The target, an Actinomycetes alpha/beta hydrolase of the lipase family: MLASTGAPKVDIVGHSQGGMMPRYYMKFLGGAAKVNKLVGIVPSNHGTNMSGLVELGSLLGITQAVVRAAPAAGQQIVGSDFLKKLNEGGDTEPGPTYIVLATKYDEVVTPYTSEFLNGSNAQNVLLQDKCPNDTNAHVGIAFDPVMIKFVLNSLDIWGPYWPIDCARPLG

The starting design, a 70-residue minibinder: QSFSFANYVFVIPSMSGREKVGARVYIDEEGRLKRVVRQRDENGEEYEATVTARRVGDNWFLESIDVRKL

Computed backbone of the complex, before any changes:
């Protein structure tokens, strides 16, 4: 068949687990042919360690429930069977562009470098490399106007990724 | 902490490679930031992206990105 698909592609933006789980659709369910860009904000791509799981429980006010929610939380533990399957053979599929925004202050996905993707089609951005004084952490980044501008730039809705005015990113 | 854990996914039609034809930004009557961006593809088809963000203290929360073909 000729390479023309005629069908429009989608872009996906997700925060935390929502930034990682679309990779399953892309890798196993034919989604790589349908997705142009996946933008992950503090995504749990390679999981988190136990201290990150404890902090998640504290943020949700359900510290004892972290263990009881083991299926979802266990899927995000470094070395889990789910993540091993998802990451086997490489972090990315050919075709899509993968974009990651991470923060060094992430207390939920630890170490924060677990958020990054390996691949020539992956663009990994550490928030503090671009805005050194931005101290937003895992939850706070979802309310960060710098993150909003970064997302809109990545989706070609506003402008280029950088520079972003760290003091007044939305103008 | 009164905010719930923010864990969201948006799926939108891709606007890569579009020419920006116009944009406007305003605050609606409910205090939401609206950014409306019109773009045109290489075939002359036009699209409108409406970004909605809710104010949270001195910050913003991205509520929606809606894309429609004109």
């Amino acid at each position: 068949m000729l390479a023309s698909t005629g069908a429009p592609k989608v872009d996906i933006v997700g925060h935390s687990q929502g930034g990682m789980m679309p990779r399953y659709y892309m890798k196993f369910l034919g989604g790589a042919a349908k997705v142009n860009k996946l933008v992950g904000i503090v995504p749990s791509n390679h999981g988190t360690n136990m201290s990150g799981l404890v902090e998640l429980g504290s943020l949700l006010g359900i510290t004892q429930a972290v263990v009881r929610a083991a299926p979802a939380a266990g899927q995000q533990i470094v070395g889990s069977d789910f993540l091993k399957k998802l990451n086997e053979g490489g972090d990315t599929e050919p075709g899509p562009t993968y974009i990651v925004l991470a923060t060094k202050y992430d207390e939920v996905v630890t170490p924060y470098t677990s958020e990054f993707l390996n691949g020539s089609n992956a663009q990994n951005v550490l928030l503090q490399d671009k805005c050194p004084n931005d101290t937003n952490a895992h939850v706070g980044i979802a309310f960060d106007p710098v993150m909003i501008k970064f997302v809109l730039n990545s989706l070609d809705i506003w402008g280029p990724y950088w520079p972003i005015d760290c003091a007044r990113p939305l103008g | 902490q009164s905010f719930s854990f923010a864990n969201y996914v948006f799926v939108i039609p891709s606007m890569s490679g579009r020419e920006k034809v116009g944009a406007r930004v305003y605050i609606d009557e409910e205090g939401r930031l609206k950014r409306v961006v019109r773009q045109r593809d290489e075939n002359g088809e036009e699209y409108e992206a409406t970004v909605t963000a809710r104010r949270v203290g001195d910050n913003w929360f991205l509520e929606s990105i809606d894309v429609r073909k004109l």

The binder's first strand pairs with the target's backbone from K9 to H15, and the loop before it reaches target G18, L60 and V139. Later strands cover a largely hydrophobic surface that includes target F143, I148, L152, I157, W158 and L170. Residues below belong to the binder unless marked as the target's. All structures and changes in binding are computed by a model that assesses predicted interfaces; none is measured.

## Positions 3 and 12

Loop residue F3 rests against target F143, while I12 in the first strand pairs with the backbone of target D11. What do F3V and I12N do together?

Predicted binding is reduced, so the starting design remains the parent. V3 finds no steady partner, although N12 keeps the backbone bond and M15 now touches target I157. Lost hydrophobic surface at either position may be responsible.

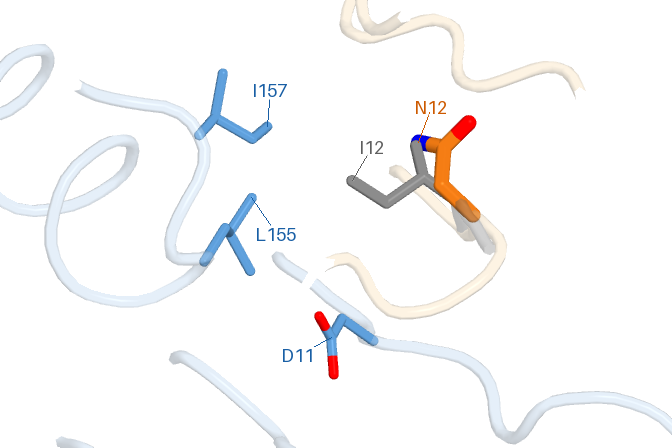
I12N beside target D11, L155 and I157, with the old side chain gray, the new one orange and target residues blue. Only one of the repeated predictions is pictured each time, with dashes for its possible hydrogen bonds; the text goes by what most predictions agree on, which may be fewer bonds.

## Positions 8, 37 and 62

Strand residues Y8, V37 and L62 touch target H15, I157 and I148, respectively. How does a variant with Y8F, V37L and L62V compare?

It is a far poorer predicted binder and is dropped. All three contacts survive, and F8 adds target G14, so the contacts do not explain the loss.

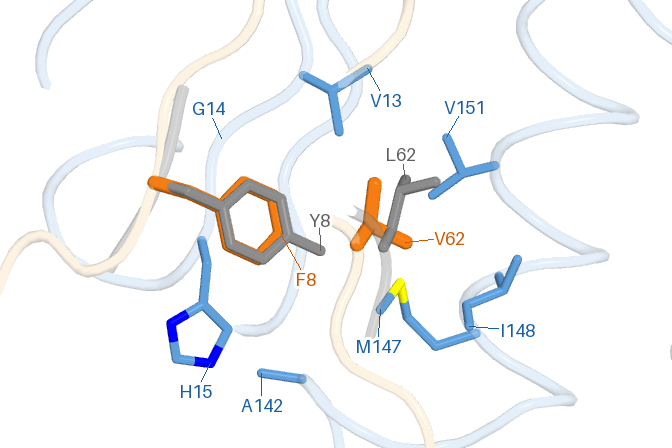
Y8F and L62V among target G14, H15, M147 and I148.

## Positions 33 and 59

L33 in the third strand meets target L170, and N59 in the fifth meets target F143. What follows from L33F and N59H?

Predicted binding is essentially unchanged, and the parent stays. F33 additionally reaches target W158 and H59 hydrogen-bonds to target N136, while A6 loses its backbone bond to target H15. These gains and losses may cancel.

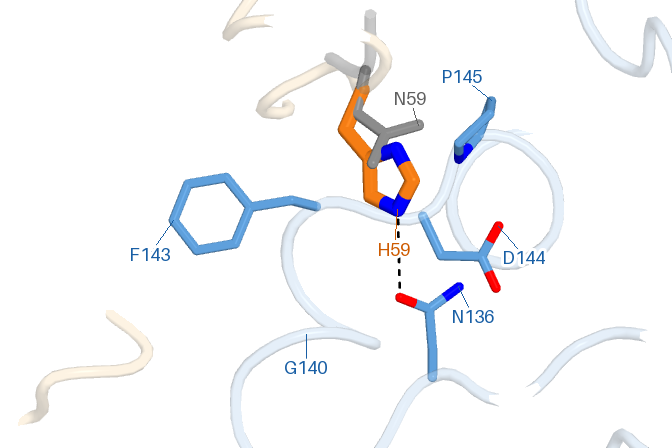
N59H near target N136, F143 and D144.

## Positions 5, 7 and 12

In the opening loop, F5 lies against target L60 and V139, and N7 hydrogen-bonds to the backbone of target G18. I12 pairs with target D11. What happens with F5H, N7S and I12E?

The variant underperforms severely in silico and is discarded. It cannot be placed reliably on the target, so its contacts are unknown. Possibly histidine suits the hydrophobic patch poorly, or E12 repels the similarly charged target D11.

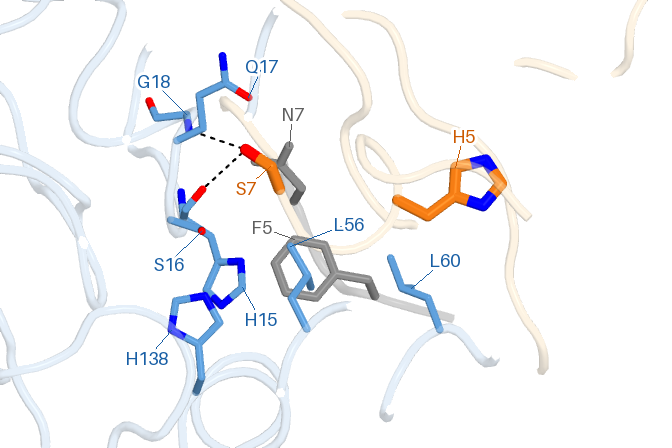
N7S and F5H with target H15, Q17, G18 and L60.

## Positions 13, 35 and 60

Among the strands, P13 grazes target K9 and V10, and R35 leans on target W158. W60 touches target L170 and shares a backbone bond with target F143. How do P13Q, R35K and W60F fare?

They are predicted to destabilize the complex greatly and are left behind. No dependable bound arrangement emerges. Losing proline's rigidity or the broad surfaces of arginine and tryptophan could each contribute.

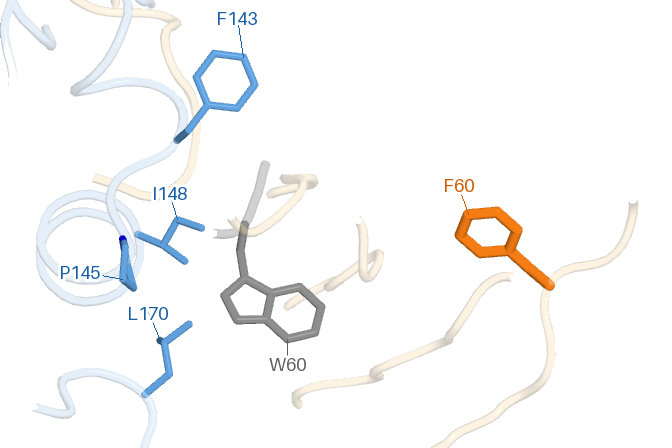
W60F laid onto the parent's pose, beside target F143, P145, I148 and L170.

## Positions 6 and 8

A6 in the loop and Y8 in the first strand both make backbone hydrogen bonds to target H15, which Y8 also rests against. What is the effect of A6Y with Y8F?

The modelled interaction gets stronger, and this variant becomes the parent. Y6 trades its bond for contact with target G18. F8 keeps its pairing and nestles among target G14, H15, I41, A142 and M147. Nearby, F5 gains backbone bonds to target Q17, and N7 bonds to target H15 instead of G18.

Removing the hydroxyl probably lets the ring settle into a mostly nonpolar pocket, though the two changes cannot be credited separately.

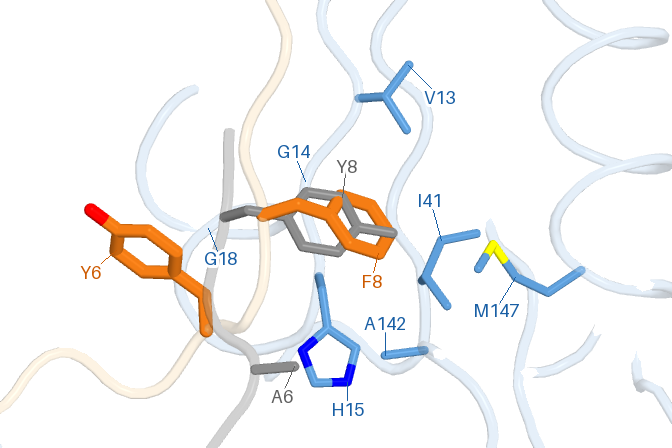
Y8F and A6Y with target H15, G18, I41, A142 and M147.

## Positions 5 and 12

F5 now bonds to target Q17 and touches target L56 and L60, while I12 still pairs with target D11. Where do F5P and I12F lead?

The result is a poorer predicted binder, so the parent is retained. The binder shifts: P5 meets target F143, and Y6 leaves target G18, although F12 adds packing against target D11, V13 and L155. Proline has no amide hydrogen and restricts the backbone, which may explain the lost pairing with target Q17.

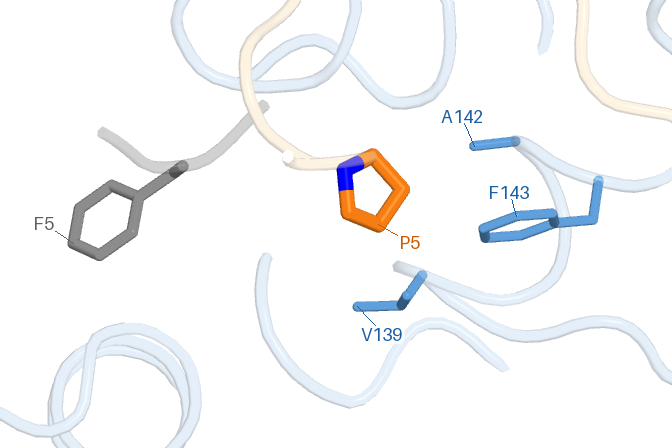
F5P near target V139, A142 and F143, with the parent laid onto the new pose.

## Positions 8, 15 and 56

F8 occupies the pocket by target I41, A142 and M147. Loop residue M15 skims target D156 and I157, and V56 in the fourth strand contacts target F143. What comes of F8N, M15N and V56I?

Predicted binding is sharply reduced, and none is kept. N8 only brushes the target strand, and F5 loses its bonds to target Q17. N15 sits against target D156 and I157, and I56 retains its partner. The vacated pocket seems the likeliest cause, since a small polar amide cannot replace a phenyl ring's packing.

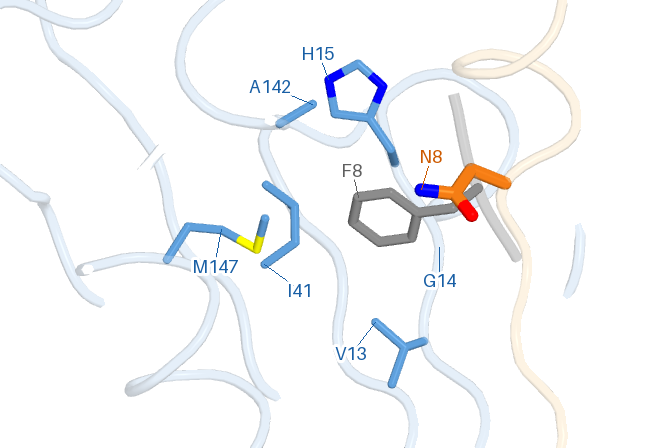
F8N among target V13, H15, I41, A142 and M147.

## Positions 5 and 10

F5 links the loop to target Q17, L56 and L60. In the first strand, F10 both pairs with and rests on target V13. How does the complex respond to F5L and F10W?

The modelled interaction gets much weaker, leaving the parent in place. In a shifted pose, L5 has no lasting contact, W10 keeps only its backbone bond, and F8 loses target I41. Leucine may anchor the loop less well, or the bulky indole may displace the strand.

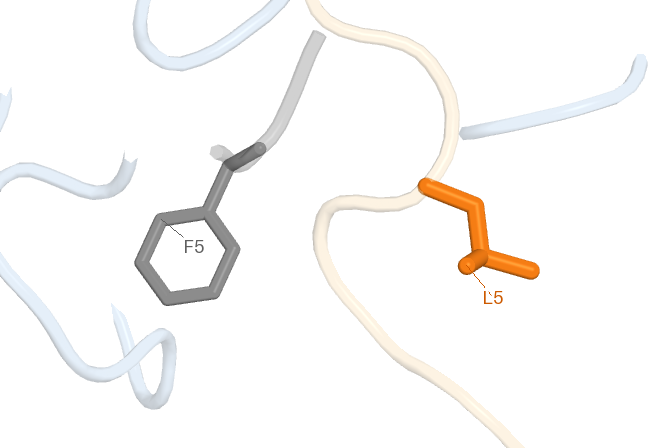
F5L with the parent laid onto the new pose and no target residue close enough to draw.

## Positions 7, 27 and 59

N7 contacts target H15 and A142, I27 in the second strand has no steady target partner, and N59 touches target F143. What do N7Y, I27R and N59G bring?

This variant outperforms the parent in silico and replaces it. Y7 keeps the backbone bond to target H15 and extends its packing to target V139 and F143. R27 still lacks a partner, and G59 scarcely reaches target F143. Elsewhere, W60 gains target P145 and F5 loses target L56.

An aromatic ring covering more hydrophobic surface is a plausible explanation, but the other two changes may contribute.

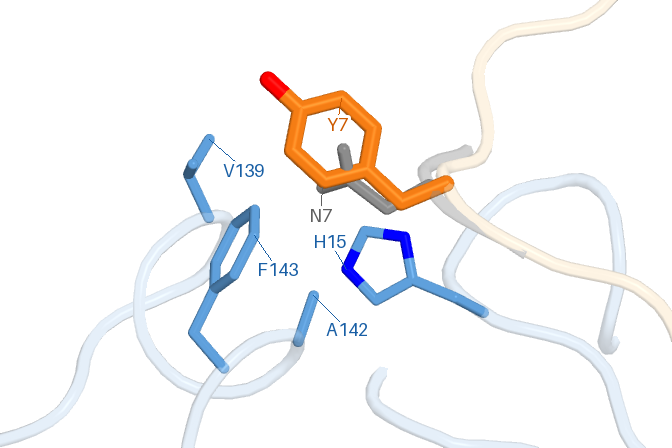
N7Y beside target H15, V139, A142 and F143.

## Positions 7, 53 and 61

Y7 spans target H15, V139, A142 and F143. In the last two strands, A53 grazes target L170 and F61 meets target F143. What results from Y7L, A53I and F61L?

The variant performs about like the parent in silico and is not adopted. L7 gives up target V139 and F143, I53 gains packing against target I148 and L170, and L61 keeps its partner. Added contact on the sheet may offset what the loop loses.

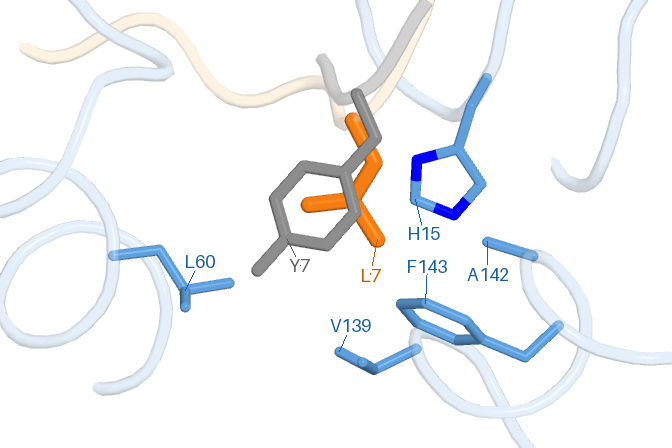
Y7L with target H15, V139, A142 and F143.

## Positions 10 and 47

In this parent, F10 holds target V13 through its backbone alone, and Y47 in the fourth strand makes no consistent target contact. What about F10L and Y47W?

Predicted binding stays about level, and the parent carries on. L10 preserves the pairing, and W47 remains unengaged. Target D156 gains a salt bridge with K20 but loses its hydrogen bond with binder S16. Position 10 apparently does not require a ring, which fits a contact made by the backbone.

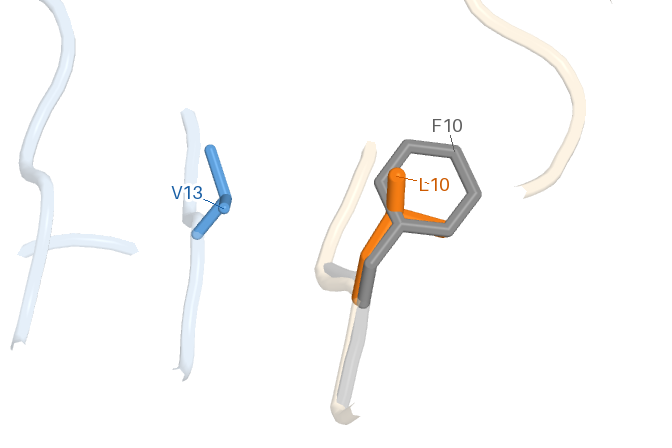
F10L next to target V13.

## Positions 6, 7 and 8

Y6 touches target G18, Y7 reaches target V139 and F143, and F8 fills its pocket. How do Y6A, Y7N and F8Y, all returns to starting residues, play out?

They are predicted to destabilize the complex and are not retained. A6 and N7 hydrogen-bond to target H15 and Q17, respectively, Y8 contacts only target H15, and F5 loses its bonds to target Q17. With R27 and G59 still present, the comparison supports these three aromatic residues as a group, probably for their packing.

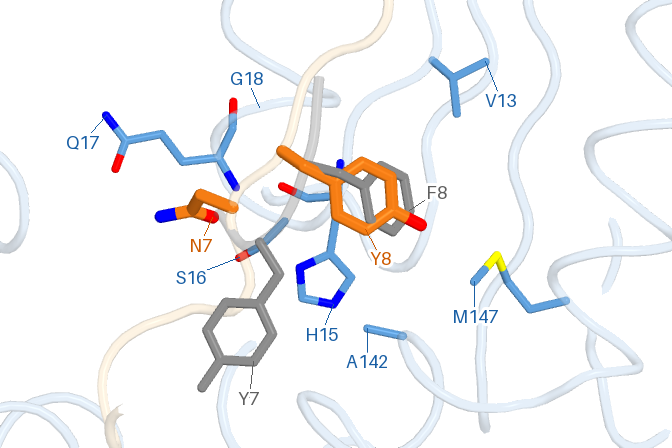
F8Y and Y7N near target H15, Q17, A142 and M147.

## Positions 10, 37 and 62

F10 pairs with target V13, while V37 and L62 lie against target I157 and I148. What happens on making F10A, V37L and L62N?

A much poorer predicted binder results, with no trustworthy pose, and it is set aside. Alanine favors strands less than phenylalanine, and asparagine brings polarity to a hydrophobic contact. The earlier variant combining V37L with a smaller residue at 62 also fell far behind, which casts suspicion on those two positions without separating them.

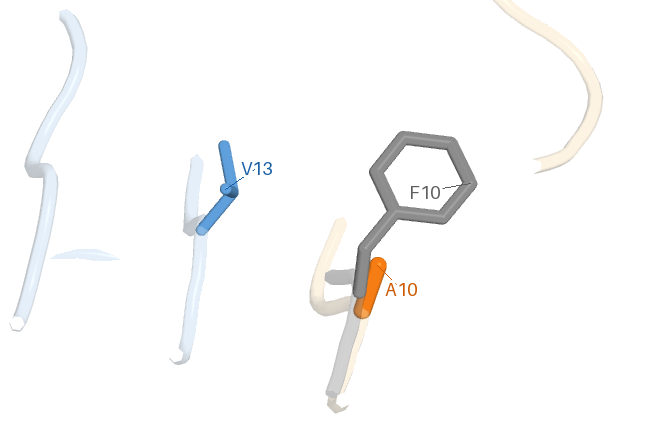
F10A next to target V13.

## Positions 4, 8 and 60

Loop residue S4 touches target Q17, F8 sits by target I41, A142 and M147, and W60 covers target P145 and L170. What do S4Y, F8D and W60I do?

Predicted binding is greatly reduced, so the parent stands. Y4 keeps target Q17, and I60 retains its backbone bond while contacting target I148 and L170. D8, however, merely skims target V13, and F5 loses its pairing with target Q17. The cost of burying a carboxylate in a nonpolar pocket is a likely contributor.

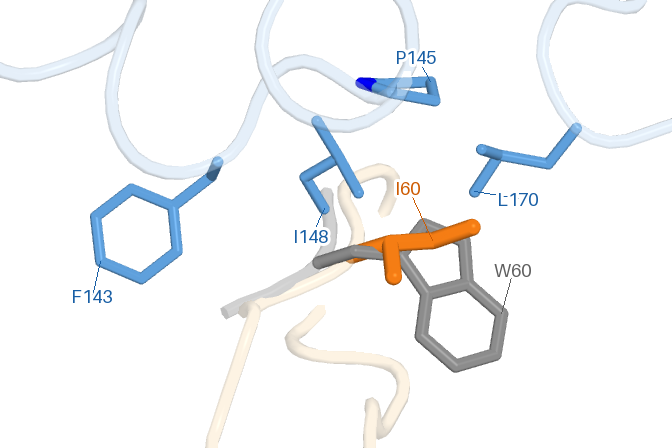
W60I beside target F143, P145, I148 and L170.

## Positions 3 and 9

F3 now lies on target helix residues R68, A69 and P71, and V9 in the first strand touches target G18. How does F3S with V9I compare?

The modelled interaction is about as strong as before, and neither change is carried forward. The pose moves, S3 only brushes target Q17 and Q75, I9 keeps target G18, and F8 loses target A142. The helix contact appears dispensable here, unless V9I compensates for it.

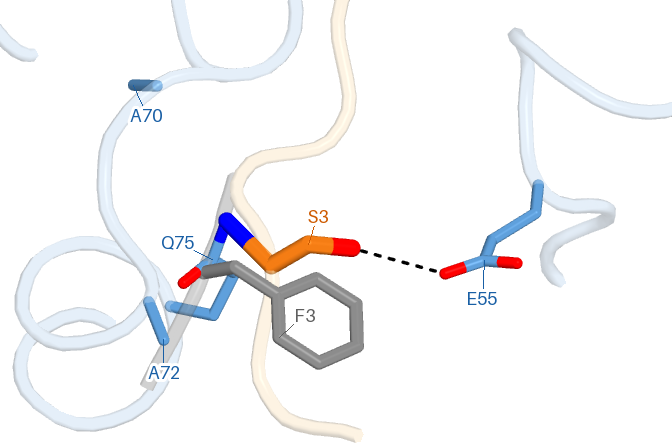
F3S near target E55, A70, A72 and Q75, with the parent laid onto the new pose.

## What the predictions favor

The best design overall, a better predicted binder than the start with a confidently modelled interface, carries A6Y, N7Y, Y8F, I27R and N59G: QSFSFYYFVFVIPSMSGREKVGARVYRDEEGRLKRVVRQRDENGEEYEATVTARRVGDGWFLESIDVRKL

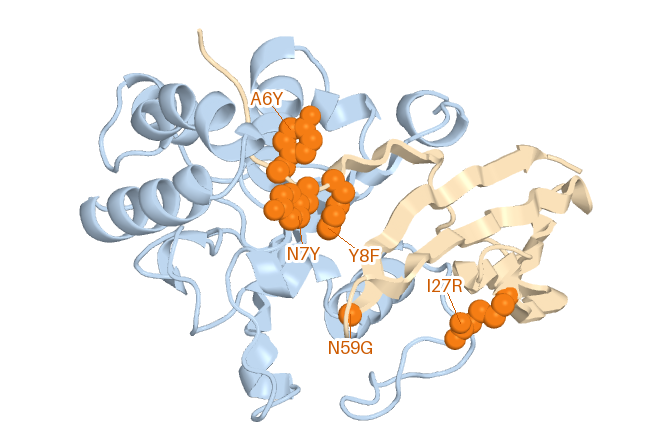
The whole final complex, with the target pale blue, the binder pale orange and side chains that differ from the start as orange spheres.

The predictions favor a strand whose positions 8, 10, 12 and adjoining 14 pair with the backbone of target H15, V13, D11 and K9. They also favor an aromatic run: F5 pairing with target Q17, Y6 over target G18, Y7 across target V139 and F143, and F8 in the pocket of target I41, A142 and M147. Further along, hydrophobic V37, W60 and L62 cover target I157, L170 and I148.

Every variant combines changes, so individual preferences remain inferences. Leucine appears tolerated at 7, 10 and 61, as does serine at 3. The predictions argue against polar or charged residues at 8, replacing F5, alanine or tryptophan at 10, and shrinking L62 while enlarging V37.